User: The target is the T9SS type A sorting domain-containing protein from Hymenobacter elongatus.

Target sequence: MTQPGSTVLATDASAKATQRVLTLYPNPARTVLSVSLTGVDKLATVKVTDVRGSVMSARYLGNGQVDVADLAPGIYVVSVTDAQRTYHQKFVKE

Starting minibinder: SSPRLSEEEILEQLDDLLLYFIEEGDEDPESTIELLFDLARDLGVDPRDLYRYFRRRGRIPERYYRVFERLIREYEREERERQ

Reply: All structures and binding effects here are model predictions, not experimental findings.

User: In the binder's first helix, Gln13 rests against target Arg52. How does binding shift, if at all, with p.Gln13Ala?

Reply: It is predicted to shift sharply upward. Ala13 keeps the Arg52 contact and also meets target Val51, so a small side chain probably fits this loop more snugly. This candidate becomes the baseline.

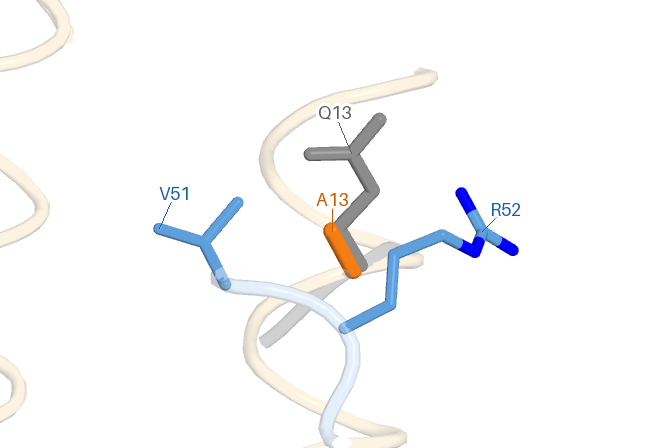
Binder swap p.Gln13Ala beside target Val51 and Arg52, with the old side chain gray, the new one orange and target residues blue. Dashes in these pictures mark polar contacts in a single prediction; the text counts only contacts that most of the models share.

User: Binder Leu17 touches target Val51 and Arg52, with a backbone hydrogen bond to the latter, while binder Glu24 forms a salt bridge with target Lys47. Predict the outcome of p.Leu17Lys + p.Glu24Gln on complex formation.

Reply: It is predicted to be strongly disfavoured. Lys17 hydrogen-bonds to target Thr49 and the Asp50 backbone, but the binder moves and its Tyr20 loses target Thr49 and Gly53. Gln24 gives up the salt bridge and only grazes target Thr86. Either swap could be responsible.

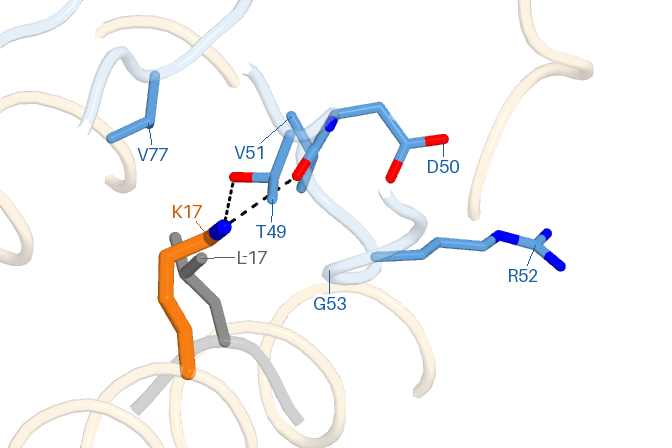
Binder swap p.Leu17Lys with target Thr49, Asp50, Val51, Arg52, Gly53 and Val77.

User: Binder Phe21 lies against target Val77 and His88, and binder Leu43 against target Ile75. What would you anticipate from p.Phe21Tyr + p.Leu43Ile?

Reply: A steep decline in predicted binding, with no reliable placement of the binder. An added hydroxyl or altered branching might disturb these nonpolar contacts, but there is no dependable structure to show it.

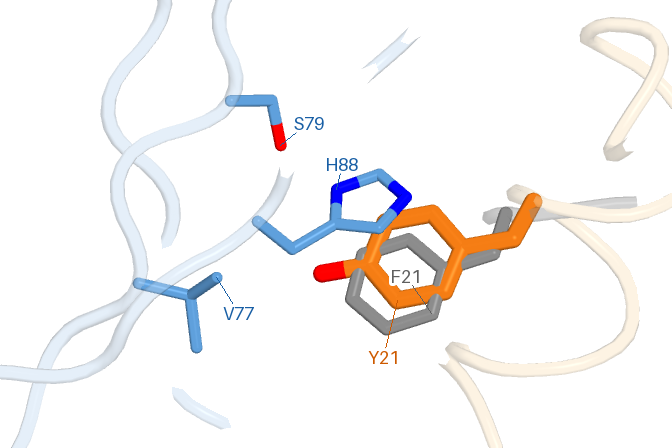
Binder swap p.Phe21Tyr with target Val77, Ser79 and His88.

User: Binder Glu12 brushes target Arg52, and Leu39, in the binder's second helix, leans on target Lys90. How does binding shift with p.Glu12Asp + p.Leu39Ala?

Reply: Far downward in the prediction, and the binding arrangement becomes uncertain. Alanine may be too short to cover the hydrocarbon part of Lys90, though the accompanying swap could also matter.

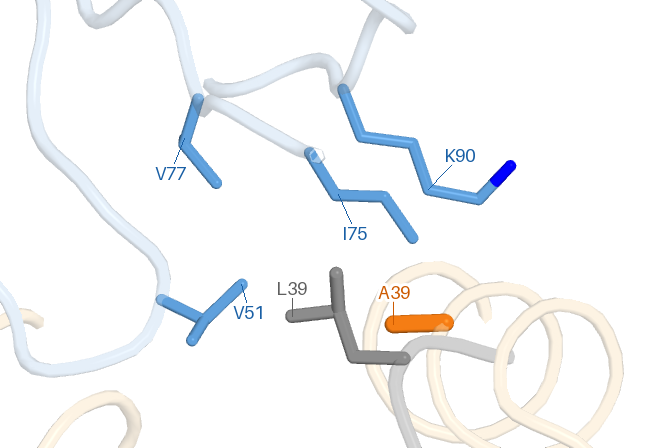
Binder swap p.Leu39Ala with target Val51, Ile75, Val77 and Lys90.

User: Return to binder Leu17, on target Val51 and Arg52, and binder Glu24, paired with target Lys47. Predict complex formation with p.Leu17Gln + p.Glu24Asp.

Reply: It is expected to be heavily disfavoured. Gln17 hydrogen-bonds to the backbone of target Asp50 and Val51, while Asp24 holds no consistent contact, probably lacking the reach. Binder Tyr20 bonds to Lys47 but again loses target Thr49 and Gly53. The new polar contacts apparently cannot replace what is lost.

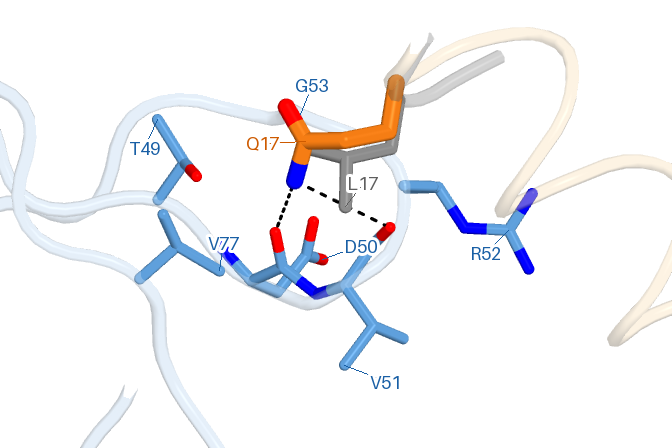
Binder swap p.Leu17Gln with target Thr49, Asp50, Val51, Arg52, Gly53 and Val77.

User: Binder Asp16 makes a salt bridge with target Arg52, and binder Tyr20 covers target Thr49, Gly53 and Val55. What do you anticipate from p.Asp16Trp + p.Tyr20Ile?

Reply: A decline in modelled binding. Trp16 only skims Arg52, and Ile20 only skims Gly53. The binder repositions, with its Ala13 and Leu17 losing target Val51. A flat ring may cover this patch better than isoleucine, although tryptophan's bulk could also contribute.

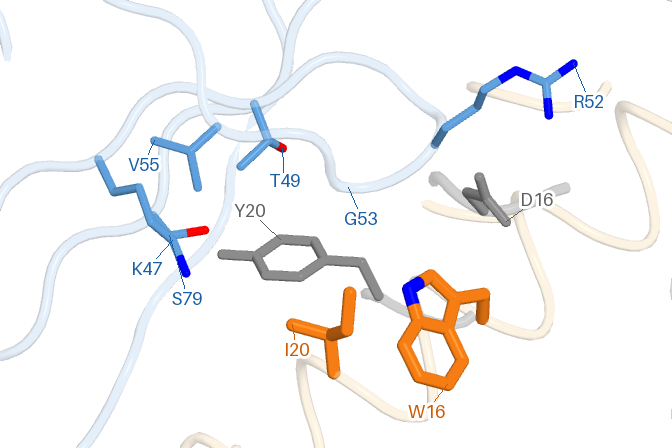
Binder swaps p.Asp16Trp and p.Tyr20Ile with target Lys47, Thr49, Arg52, Gly53, Val55 and Ser79.

User: Binder Ala13 sits against target Val51 and Arg52. How does binding shift with p.Ala13Trp?

Reply: It is predicted to fall sharply, leaving no trustworthy docked arrangement. Since alanine also outperforms glutamine here, the target loop probably leaves little room at this position.

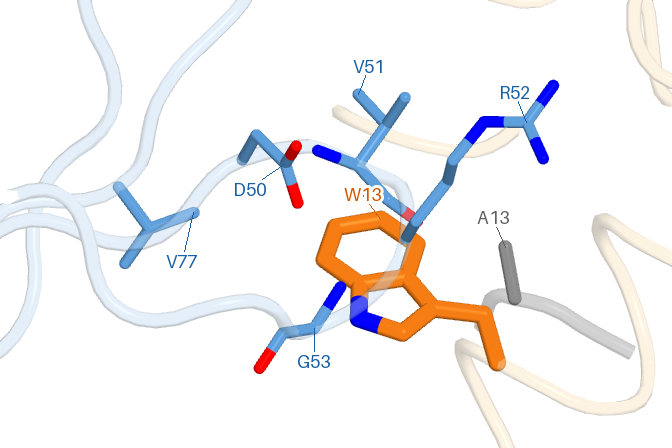
Binder swap p.Ala13Trp with target Asp50, Val51, Arg52, Gly53 and Val77.

User: Binder Asp38 lies alongside target Lys90. Predict the effect of p.Asp38Arg on complex formation.

Reply: It is predicted to be strongly disfavoured. Arg38 makes only glancing contact with target His88, Gln89 and Lys90. Replacing a negative charge with a positive one beside lysine likely introduces repulsion.

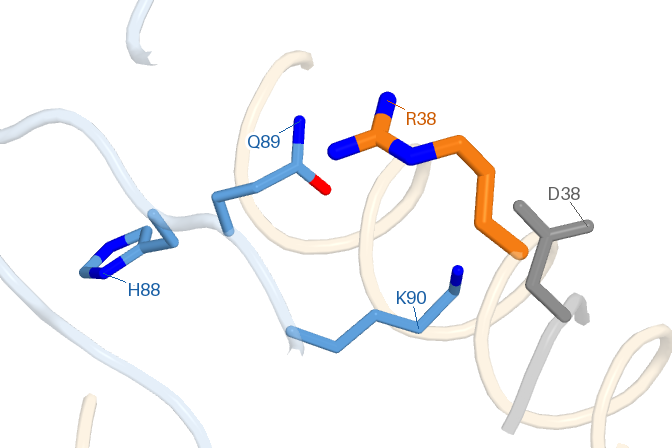
Binder swap p.Asp38Arg with target His88, Gln89 and Lys90.

User: Binder Leu17 contacts target Val51 and Arg52, and binder Phe21 contacts target Val77 and His88. What would you expect from p.Leu17Asp + p.Phe21Leu?

Reply: A large decline in computed binding, without a credible model of the complex. Burying a charge beside Val51 could be costly, and leucine may fill the space at 21 poorly, but the effects cannot be separated.

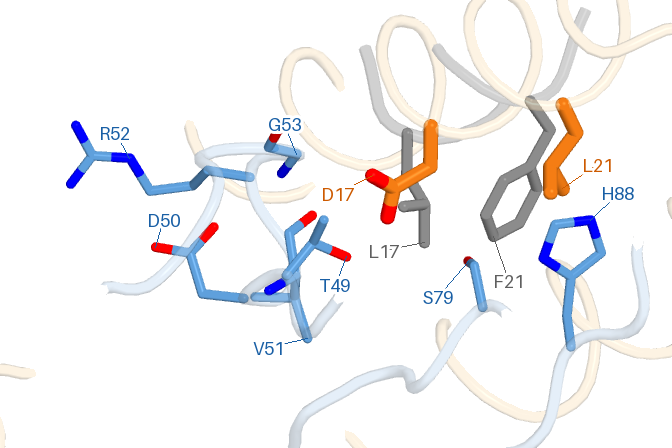
Binder swaps p.Leu17Asp and p.Phe21Leu with target Thr49, Asp50, Val51, Arg52, Gly53, Ser79 and His88.

User: Binder Leu14 just reaches target Val51, while binder Leu35 rests on target His88 and Lys90. How does binding shift with p.Leu14Ala + p.Leu35Tyr?

Reply: Steeply downward, the prediction suggests, and the binder's position is unresolved. Tyrosine might crowd the target strand, or shortening Leu14 might weaken the binder's own packing.

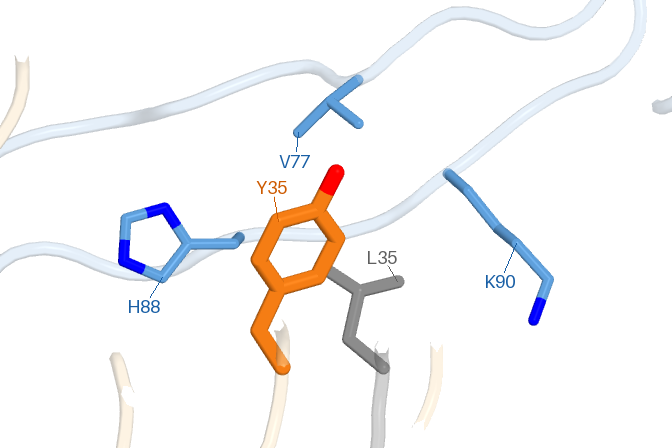
Binder swap p.Leu35Tyr with target Val77, His88 and Lys90.

User: Binder Asp38 and Leu39 both touch target Lys90. Predict complex formation with p.Asp38Thr + p.Leu39Ile.

Reply: It is predicted to be disfavoured. Thr38 still meets Lys90, but Ile39 only brushes target Val51, Val77 and Lys90. The lost negative charge or looser packing may explain it, and both new residues branch near the backbone, which suits helices less well.

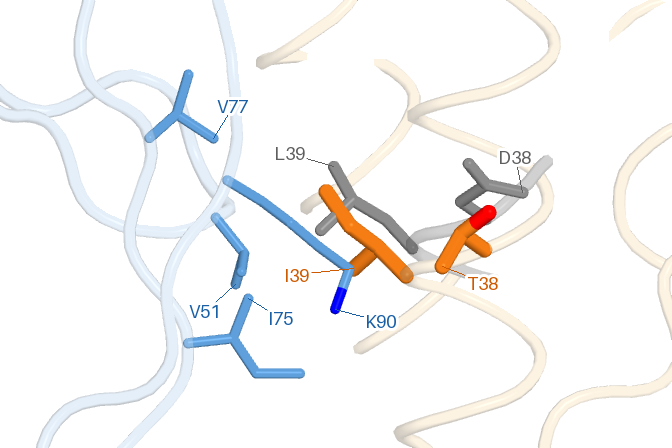
Binder swaps p.Asp38Thr and p.Leu39Ile with target Val51, Ile75, Val77 and Lys90.

User: Binder Asp16 has its salt bridge to target Arg52. What do you anticipate from p.Asp16Gly?

Reply: Essentially no change in predicted binding, so the baseline stays. Gly16 hardly meets Arg52, and binder Leu17 also loses its packing against that residue. The salt bridge seems dispensable, perhaps because water competes for both charges.

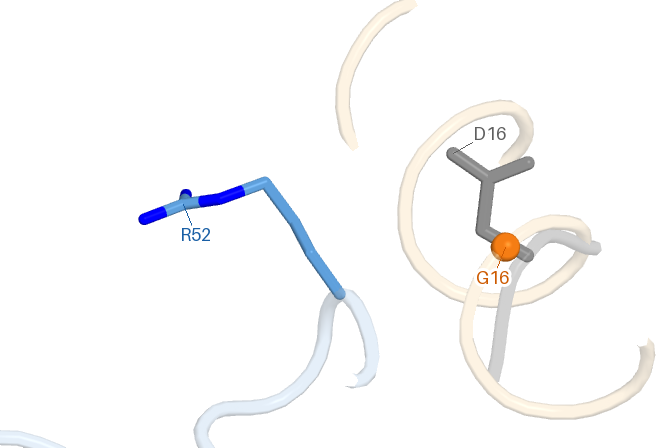
Binder swap p.Asp16Gly with target Arg52.

User: Binder Tyr20 spans target Thr49, Gly53 and Val55, and binder Phe21 meets target Val77 and His88. How does binding shift with p.Tyr20Phe + p.Phe21Met?

Reply: It is predicted to shift upward, and both swaps enter the baseline. Phe20 covers the same patch without a hydroxyl, while Met21 keeps His88 but not Val77. Binder Glu24 gains packing against target Lys47 and a backbone hydrogen bond to target Thr86, and binder Asp26 bonds backbone to backbone with target Gln84. Some packing around target Val51 and Arg52 is lost. The pair may let the end of the helix settle closer, but neither swap can take sole credit.

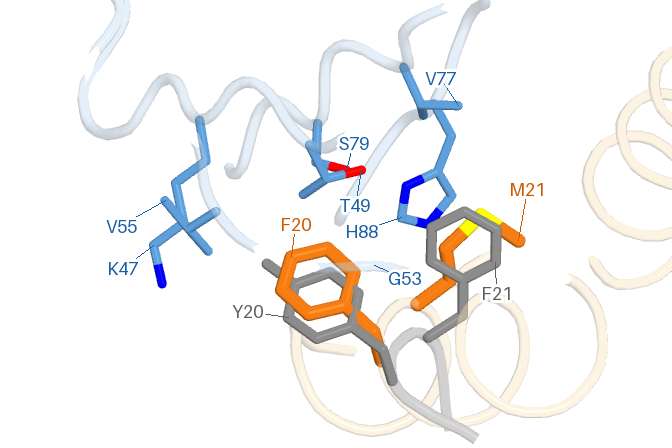
Binder swaps p.Tyr20Phe and p.Phe21Met with target Lys47, Thr49, Gly53, Val55, Val77, Ser79 and His88.

User: Binder Leu17 now rests on target Val51, and binder Leu35 on target His88 and Lys90. Predict complex formation with p.Leu17Ala + p.Leu35Asn.

Reply: It is expected to be strongly disfavoured, and no convincing docking emerges. Removing a leucine from each helix probably strips away too much nonpolar contact.

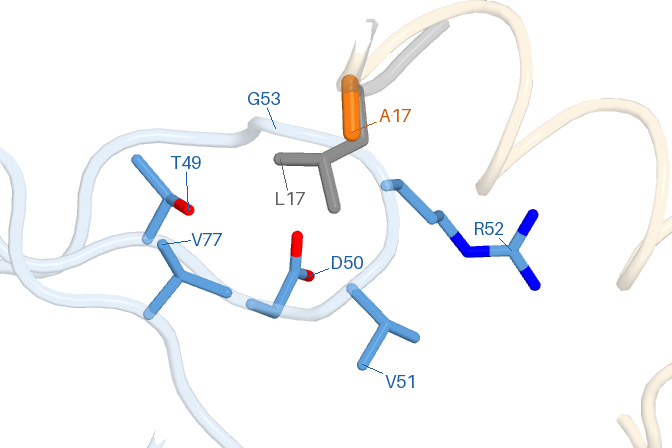
Binder swap p.Leu17Ala, overlaid on the earlier design's pose, with target Thr49, Asp50, Val51, Arg52, Gly53 and Val77.

User: Binder Leu5, in a loop, lightly touches target Arg52. What would you anticipate from p.Leu5Phe?

Reply: Essentially no change in modelled binding, and the swap is not kept. Phe5 has no lasting contact with the target, suggesting that this position is peripheral.

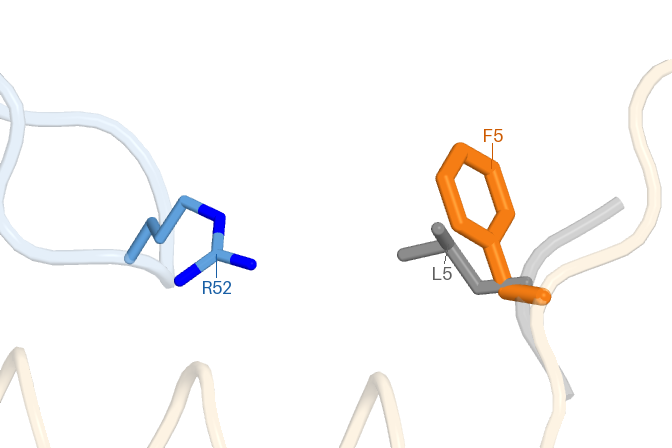
Binder swap p.Leu5Phe with target Arg52.

User: Binder Leu14 grazes target Val51, and binder loop residue Glu27 grazes target Thr86 and His88. How does binding shift with p.Leu14Ile + p.Glu27Val?

Reply: It is predicted to hold about level, so the baseline stands. Ile14 remains marginal, while Val27 settles against His88. Binder Ala13 and Leu39 gain Val51, but binder Asp42 loses target Ile75. These changes may offset one another.

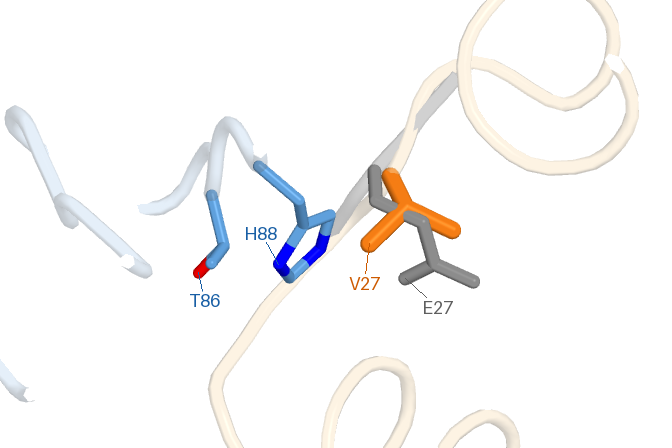
Binder swap p.Glu27Val with target Thr86 and His88.

User: Binder Asp16 now only skims target Arg52, as binder Glu27 does target Thr86 and His88. Predict complex formation with p.Asp16Ser + p.Glu27Asp.

Reply: It is predicted to be favoured, and both swaps are carried forward. Ser16 and Asp27 make the same faint contacts as their predecessors, while binder Leu17 regains its backbone hydrogen bond with Arg52. That may help, but the swapped residues' own contacts do not explain the gain.

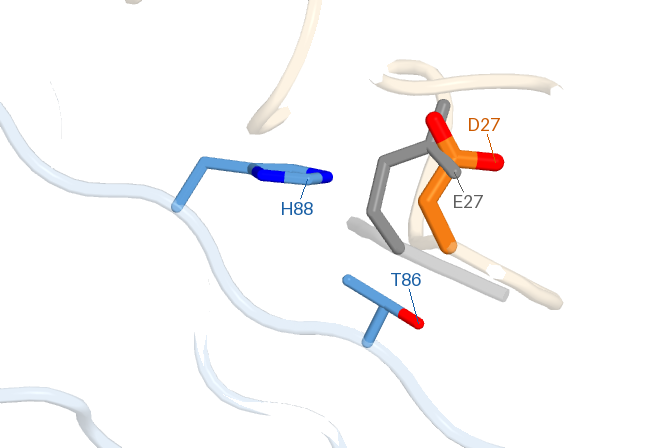
Binder swap p.Glu27Asp with target Thr86 and His88.

User: Which design is best overall?

Reply: That latest baseline, carrying p.Gln13Ala + p.Asp16Ser + p.Tyr20Phe + p.Phe21Met + p.Glu27Asp. Its interface is confidently modelled, and it is predicted to bind far better than the starting design.

Final sequence: SSPRLSEEEILEALDSLLLFMIEEGDDDPESTIELLFDLARDLGVDPRDLYRYFRRRGRIPERYYRVFERLIREYEREERERQ

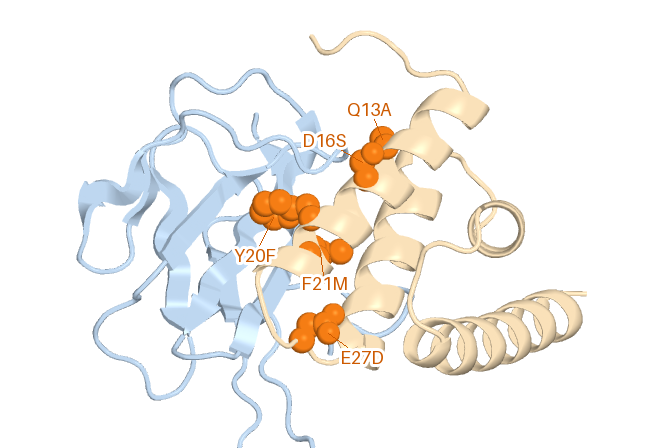
The final complex, with the target pale blue, the binder pale orange and side chains that differ from the start as orange spheres.

User: What does this target want from a binder?

Reply: Along the binder's first helix, the predictions favour small Ala13 against target Val51 and Arg52, nonpolar Leu17 against target Val51, Gly53 and Val77, and a ring at 20 over target Thr49, Gly53 and Val55. Phe20 does well together with flexible Met21, which meets target His88. Binder Glu24 offers the charge and reach for target Lys47, and the binder's following loop makes backbone hydrogen bonds with target Gln84 and Thr86.

On the second helix, they favour keeping binder Leu35, Asp38, Leu39 and Asp42 around target Lys90, pairing nonpolar cover with negative charge, and binder Leu43 against target Val51. Asp42 is never varied, and the evidence for these leucines, like that for Leu17 and Glu24, comes from paired swaps.

Binder positions 5, 16 and 27 look more tolerant, with Ser16 and Asp27 favoured as a pair. The predictions argue most directly against bulk at 13 and positive charge at 38, and more tentatively against shortening the interface leucines or making them polar.